# Mutating a helical minibinder against an Actinomycetota transcriptional repressor

The surface covered by this binder combines short stretches of helix with exposed loops, placing nonpolar side chains beside polar and positively charged ones. It belongs to a transcriptional repressor from Actinomycetota, possibly a single domain of that protein.

Target sequence: MRSPAELTQAFRQTGLKVTPQRQLLFRLLHGNTSHPSADVLFALASEAMPGISLRTVYQTLNDLATMGELQSIDFGTGSARFDPNVTDHQHAVCNECGAVHDVHVSRAPKMSGLEGFDIHDAHIVYRGICADCAS

Starting binder, 85 residues: SDRSLELFSLVLKYAYEIVQKFMKMKEFDLERFNKESEDYAIEQLRKKGFSEEEIEEARDDIIDMIEDQGENAKEDFEEERRRRQ

Backbone model:
């Protein structure tokens, strides 16, 4: 995800408004590693700017995802999570607390059964129990 | 800054008060909403002690915030009308 200043300029170039609410959301997302849901992001934004609408939050998330500035990830937990780190990596989800962790594998997995398949994208989700819940 | 966040939070609060009024009308007139909300928000900001310089520096942002709130509120209004039909 680009900086809030770069995103402000990118939004204006596409004809989208850049309101104070959207700038706040850019700041809350930039460098965020907690993989927030829209509801969590809304709660954070509401603390800083009471009266922000949930519709504004979803609209901004959808616009950012469409621009390739964040990923929407469905972990099967009832709501999508959002990751402003769009670099190539995977995720691990704790089955106890629902926490999402970034995963970096040291080498690509070996694959079979994909003869002649031109792979453009892959999303691997590891599921288990995090260290905090296992103790 | 904290001063700017306070101003914008108040603008959303004041716009929401006008939203409640417009949601009770037969039609949601967006231009009337935008004008009335801006006038009300600026008056209330003055009562809260924001200077004319502070309000003028934020005026374009205030207008953009109100237009965004009006578009969202009008969409909610039209959805409620459809549910009542």
């Amino acid at each position: 995800m680009r900086s809030p200043a770069e995103l402000t300029q990118a939004f204006r170039q596409t004809g989208l408004k850049v309101t104070p609410q959207r700038q706040l959301l850019f700041r809350l997302l930039h460098g965020n590693t907690s993989h927030p849901s829209a509801d969590v992001l809304f709660a954070l934004a509401s603390e800083a700017m009471p009266g922000i609408s949930l519709r504004t939050v979803y609209q901004t998330l959808n616009d950012l995802a469409t621009m390739g500035e964040l990923q929407s990830i469905d972990f099967g937990t009832g709501s999508a999570r959002f990751d402003p780190n769009v670099t190539d990596h995977q995720h691990a989800v704790c089955n106890e607390c629902g926490a999402v962790h970034d995963v970096h594998v040291s080498r690509a997995p070996k694959m079979s059964g994909l003869e002649g398949f031109d792979i453009h994208d892959a999303h691997i989700v590891y599921r288990g129990i995090c260290a905090d819940c296992a103790s | 800054s904290d001063r700017s966040l306070e101003l914008f939070s108040l603008v959303l609060k004041y716009a929401y008060e006008i939203v409640q009024k417009f949601m009770k009308m037969k039609e949601f007139d967006l231009e009337r909403f935008n004008k009335e909300s801006e006038d009300y928000a600026i008056e209330q900001l003055r009562k809260k002690g924001f200077s004319e310089e502070e309000i003028e520096e934020a005026r374009d942002d205030i207008i953009d915030m109100i237009e965004d709130q009006g578009e969202n509120a009008k969409e909610d209004f039209e959805e409620e009308r459809r549910r009542r039909q």

Every structure described here, and every gain, loss or tie in binding, was computed rather than measured.

In the starting model, the binder's first helix lay against target Pro20, Gln21 and the stretch from Ala48 to Ile52. Its third helix also covered Pro20 and Gln21, and reached target Lys17, Ser53, Arg55 and Thr56. All mutations were in the binder. Each variant was built on the baseline, the best design so far, and its mutations were carried forward only if it ranked higher.

## D61E + E67R + D68Y

Against the baseline, this variant ranked far lower for predicted binding. Binder Asp61 had rested on target Pro20, Glu67 had paired with target Lys17, and Asp68 had hydrogen-bonded to target Thr56. No reliable pose remained. Arginine facing a lysine plausibly introduced repulsion, though its effect was not isolated.

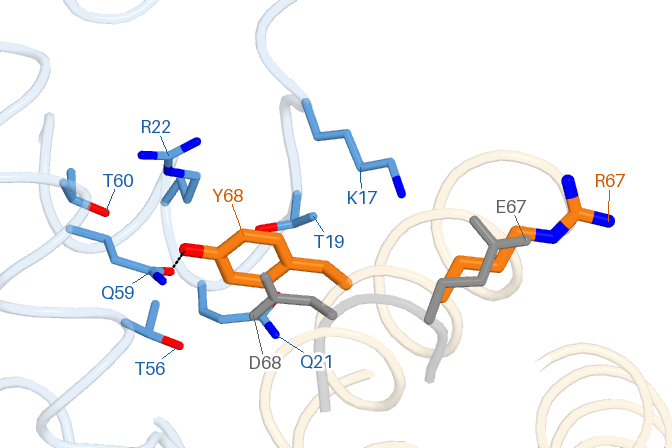
D68Y and E67R near target Lys17, Arg22 and Thr56, with old side chains in gray, new ones in orange and target residues in blue. Only one of the repeated predictions is pictured each time, with dashes for its possible hydrogen bonds; the text follows the consensus of the predictions, so the two can differ.

## F8M + E36Y + N72K

The predicted change in binding was a large decrease, with no dependable placement. Binder Phe8 had packed against target Pro20 and Met49, and Asn72 had hydrogen-bonded to target Ser53 and Thr56. Binder Glu36, on the second helix, had no steady contact. The new lysine may have been repelled by target Arg55.

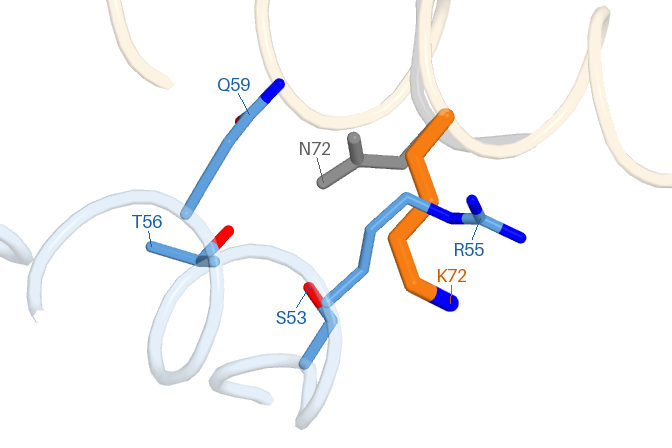
N72K laid onto the baseline pose, near target Ser53, Arg55 and Thr56.

## F8K + D76Q

This pair appeared to impair modelled binding severely, leaving the pose uncertain. It put a charge where binder Phe8 had met nonpolar side chains and removed the acid with which binder Asp76 had paired with target Arg55. Either could have contributed.

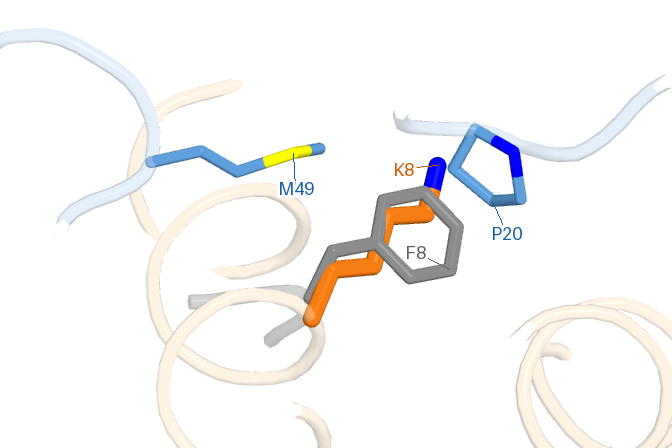
F8K beside target Pro20 and Met49.

## L12M + D61E + E79K

Compared with the baseline, this variant ranked about equally for predicted binding and was not kept. Binder Met12 preserved leucine's packing against target Gln21, Met49, Gly51 and Ile52, while Glu61 stayed on target Pro20 and added a hydrogen bond to target Gln23. Binder Lys79 gave up the salt bridge to target Arg55. Gains and losses may have cancelled.

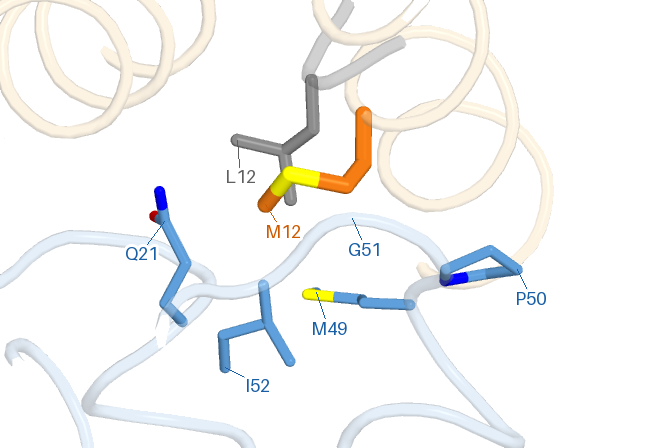
L12M among target Gln21, Met49, Gly51 and Ile52.

## L5M + E75R

The computed change in binding was negligible, so the baseline stood. Binder Leu5 had only grazed the surface, whereas Met5 packed against target Leu24, Ala48 and Met49. Binder Arg75 replaced a salt bridge to target Arg55 with a like charge, perhaps offsetting that packing.

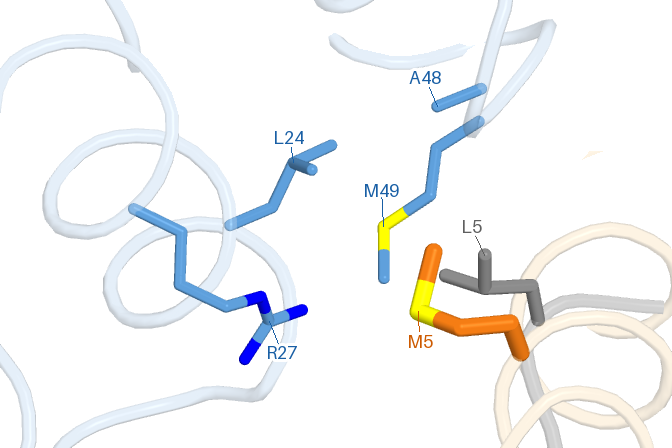
L5M near target Leu24, Arg27, Ala48 and Met49.

## S9Q + M65L

These mutations appeared to weaken predicted binding greatly, and no trustworthy pose emerged. Binder Ser9 had hydrogen-bonded to the backbone of target Ala48, and Met65 had covered target Pro20 and Gln21. Both swaps roughly preserved polarity, which suggests that length or shape mattered.

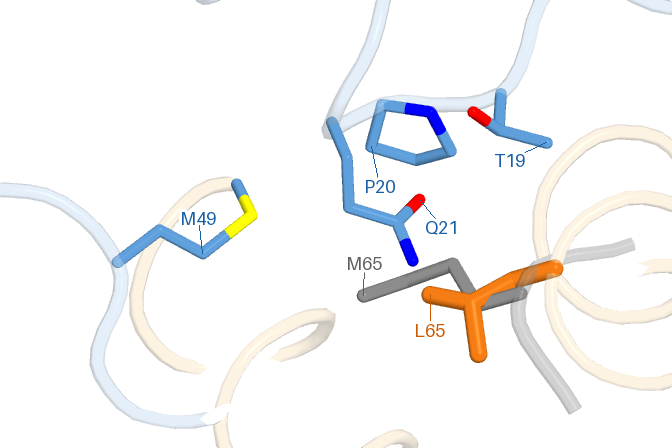
M65L near target Thr19, Pro20, Gln21 and Met49.

## F8E + S9L + E52D

This variant ranked far below the baseline for predicted binding and could not be placed reliably. Glutamate brought charge to the binder's contact with target Pro20 and Met49, while leucine lacked serine's hydroxyl for bonding to target Ala48. Binder Glu52 had no steady contact, making its mutation a less likely cause.

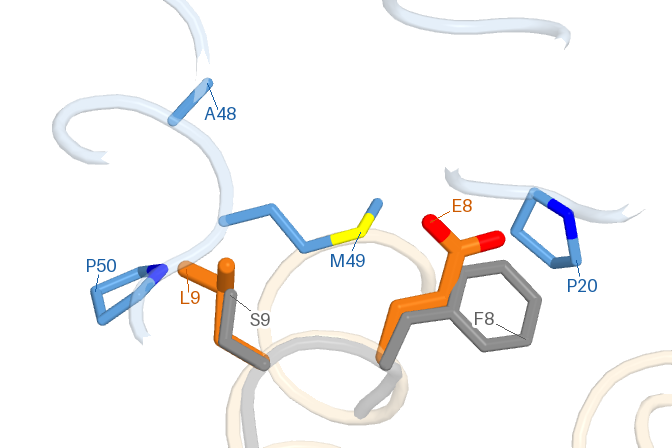
S9L and F8E laid onto the baseline pose, near target Pro20, Ala48 and Met49.

## F8M + R32S + N72D

The estimated effect on binding was a large decrease, without a credible pose. Aspartate matches the shape of binder Asn72, but its side chain cannot donate a hydrogen bond, which may have mattered at target Ser53 and Thr56. The ring of binder Phe8 also disappeared, while Arg32 had made no lasting contact.

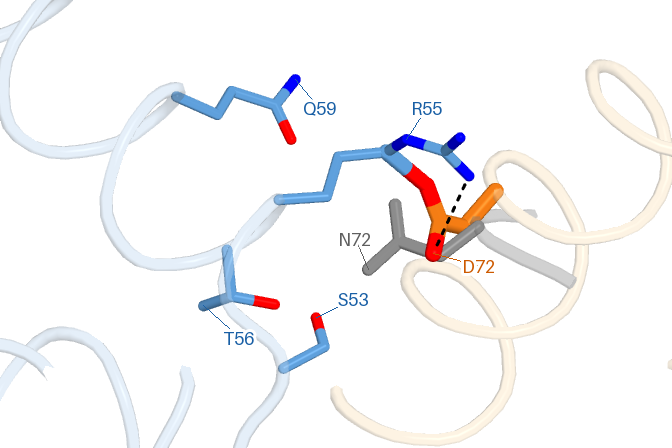
N72D near target Ser53, Arg55 and Thr56.

## M65Y + N72E + E75Y

This combination appeared to damage computed binding badly, leaving the pose unresolved. Tyrosine may have been too bulky where binder Met65 had met target Pro20 and Gln21. The other mutations replaced the binder's polar partners for target Ser53, Thr56 and Arg55, so the cause remained ambiguous.

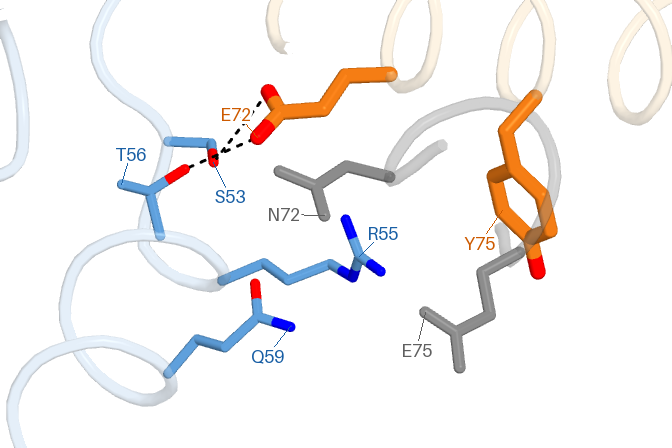
N72E and E75Y near target Ser53, Arg55, Thr56 and Gln59.

## F8D + L12F + D61A

Set against the baseline, this variant ranked lower for predicted binding, although it kept a pose. Binder Asp8 still touched target Pro20 but lost target Met49, and Ala61 hardly reached that proline. Binder Phe12 added target Pro50 to leucine's contacts, apparently without making up for the losses.

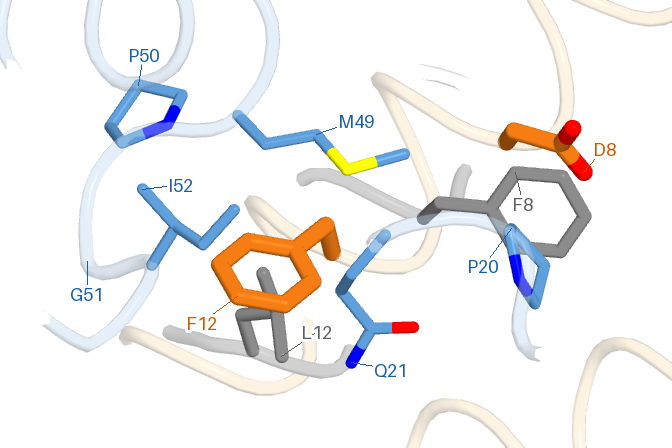
L12F and F8D near target Pro20, Gln21, Met49 and Pro50.

## F8M + E75N

Predicted binding showed a large decrease, and placement became unreliable. The binder lost its ring against target Pro20 and Met49 and an acid facing target Arg55. Because Glu75 had been replaced without net cost in L5M + E75R, suspicion fell more on F8M.

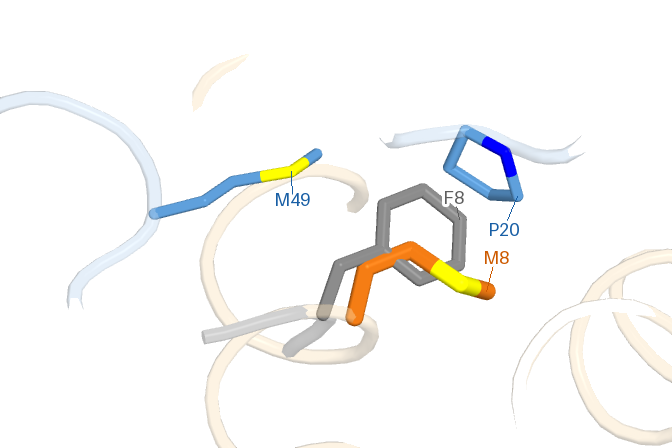
F8M beside target Pro20 and Met49.

## F8W + D68K + E75K

These mutations appeared to impair modelled binding sharply, with no convincing pose. Lysines replaced binder acids that had contacted target Thr56 and Arg55, probably a poor match for this basic surface. Tryptophan kept binder position 8 aromatic but may have crowded it.

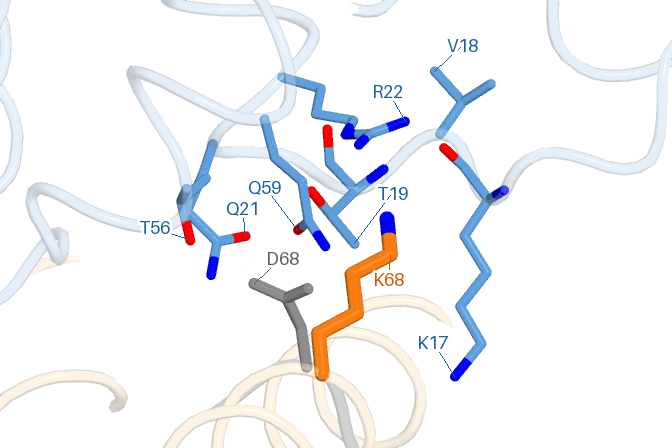
D68K laid onto the baseline pose, near target Lys17, Arg22 and Thr56.

## L5M + F8H + M65F

Relative to the baseline, this variant ranked far lower for predicted binding, and its pose was uncertain. L5M had been tolerated earlier. The likelier problem was reshaping binder Phe8 and Met65, which had both packed against target Pro20.

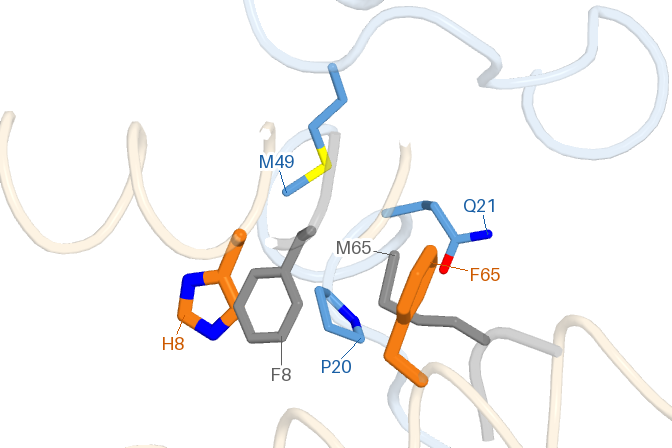
M65F and F8H around target Pro20, Gln21 and Met49.

## S9F + E67A + Q69H

The computed result was a large drop in binding, with no secure placement. A bulky ring replaced binder Ser9 beside target Ala48, and alanine could not form Glu67's salt bridge to target Lys17. Binder Gln69 had only brushed target Gly51 and Ser53. Crowding at position 9 was one possible cause.

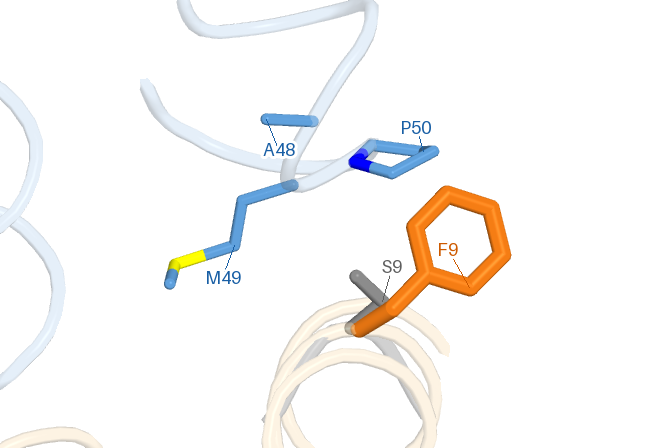
S9F laid onto the baseline pose, near target Ala48, Met49 and Pro50.

## D64L + N72M

This pair appeared to improve predicted binding and became the new baseline. Binder Asp64 had scarcely touched target Thr19, whereas Leu64 packed against target Lys17. Binder Met72 gave up asparagine's hydrogen bonds but stayed against target Arg55. Lysine and arginine have long hydrocarbon stems, which may explain why nonpolar partners suited them. Neither mutation was tested alone.

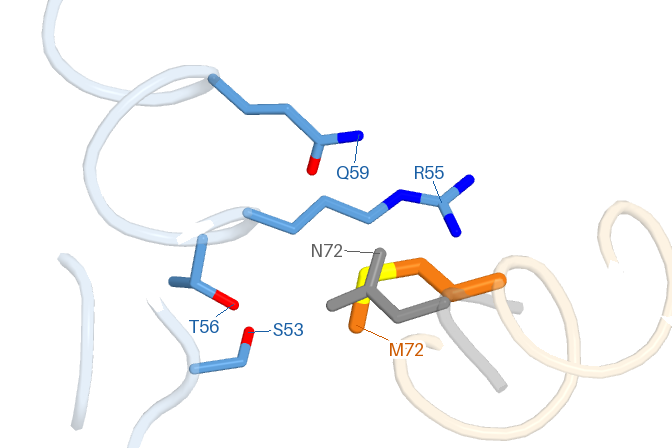
N72M near target Ser53, Arg55, Thr56 and Gln59.

## L12E + M72Y

Against the new baseline, this variant ranked far lower for predicted binding and lacked a reliable pose. Binder Leu12 had nestled against target Gln21, Met49 and Gly51, where burying a charge would probably be costly. A rigid tyrosine may also have fitted target Arg55 less readily than flexible methionine.

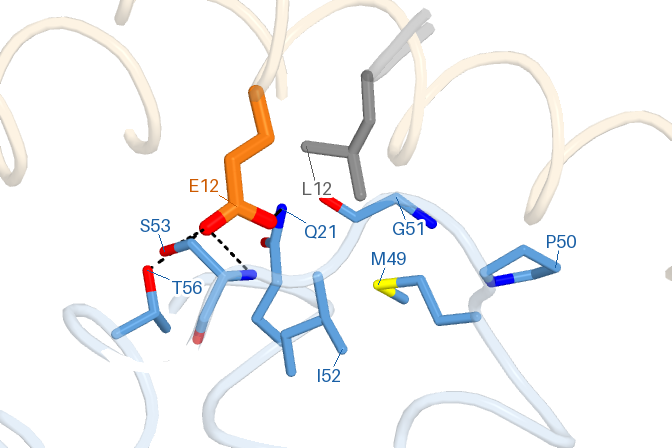
L12E among target Gln21, Met49, Gly51 and Ile52.

## F8Y + Q69E + F77H

The predicted change in binding was an increase, and all three mutations were carried forward. Binder Tyr8 retained the packing against target Pro20 and Met49. Where binder Gln69 had made no steady contact, Glu69 hydrogen-bonded to target Gln21, Ser53 and Thr56, including the serine's backbone. Binder position 77 stayed off the interface.

The first helix also gained contacts: Ser9 with target Ala48, Leu12 with target Ile52, and Lys13 with target Pro50, backbone to backbone. The glutamate's network is an attractive explanation, but no variant isolated it.

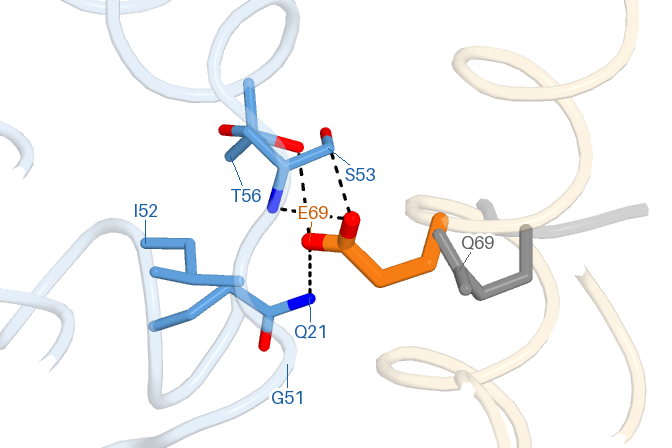
Q69E near target Gln21, Ser53 and Thr56.

## S4L + F22Y

These mutations appeared to impair computed binding and were dropped. Neither binder position had a steady target contact before or after, yet the first-helix contacts just gained were lost. Direct contacts did not explain this, though the helices may have shifted.

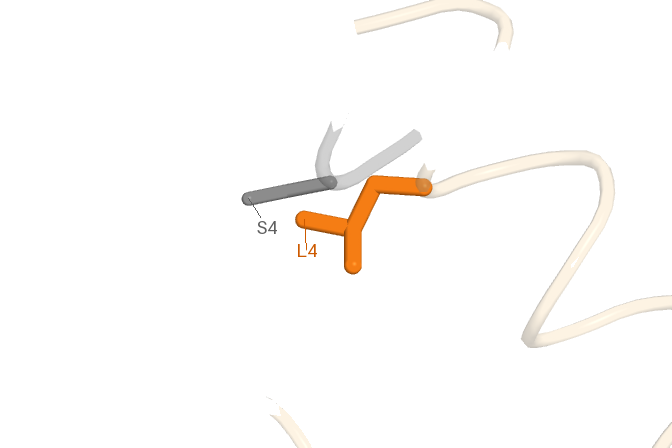
S4L, with no target residue close enough to be drawn.

## The final design

The best design carried D64L + N72M and F8Y + Q69E + F77H. It ranked far above the start for predicted binding, with a confidently modelled interface.

Final sequence: SDRSLELYSLVLKYAYEIVQKFMKMKEFDLERFNKESEDYAIEQLRKKGFSEEEIEEARDDIILMIEDEGEMAKEDHEEERRRRQ

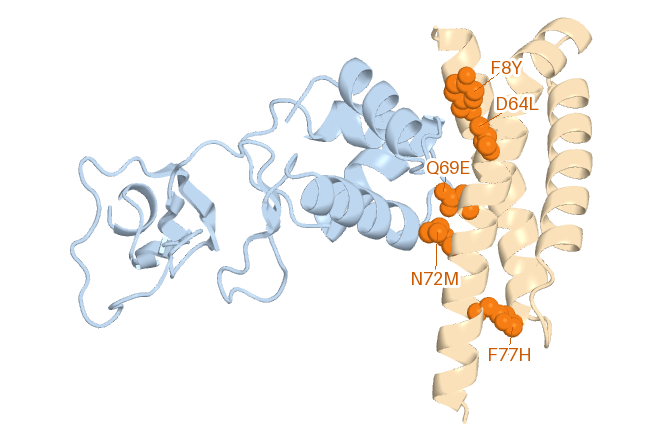
The final complex, with the target in pale blue, the binder in pale orange and side chains that differ from the start as orange spheres.

## What this target wants from a binder

On the binder's first helix, the predictions favored phenylalanine or tyrosine at position 8 against target Pro20 and Met49, a small serine at 9 beside target Ala48, and leucine or methionine at 12 against the adjoining target loop.

On the third helix, they favored Met65 over target Pro20 and Gln21, Glu69 among target Gln21, Ser53 and Thr56, and Met72 against target Arg55, Thr56 and Gln59. Acids surrounded this core in the final model: binder Asp68 paired with target Lys17 and Arg22, Glu71 with target Lys17, and Asp76 and Glu79 with target Arg55. Binder positions 75 and 79 seemed more forgiving, each accepting a positive charge in a variant that tied.

The predictions disfavored variants with charge at binder positions 8 or 12, larger side chains at 9, replacements for Met65 or Asp68, or a charged or aromatic residue at 72. Because mutations always came in groups, each of these preferences remains an inference.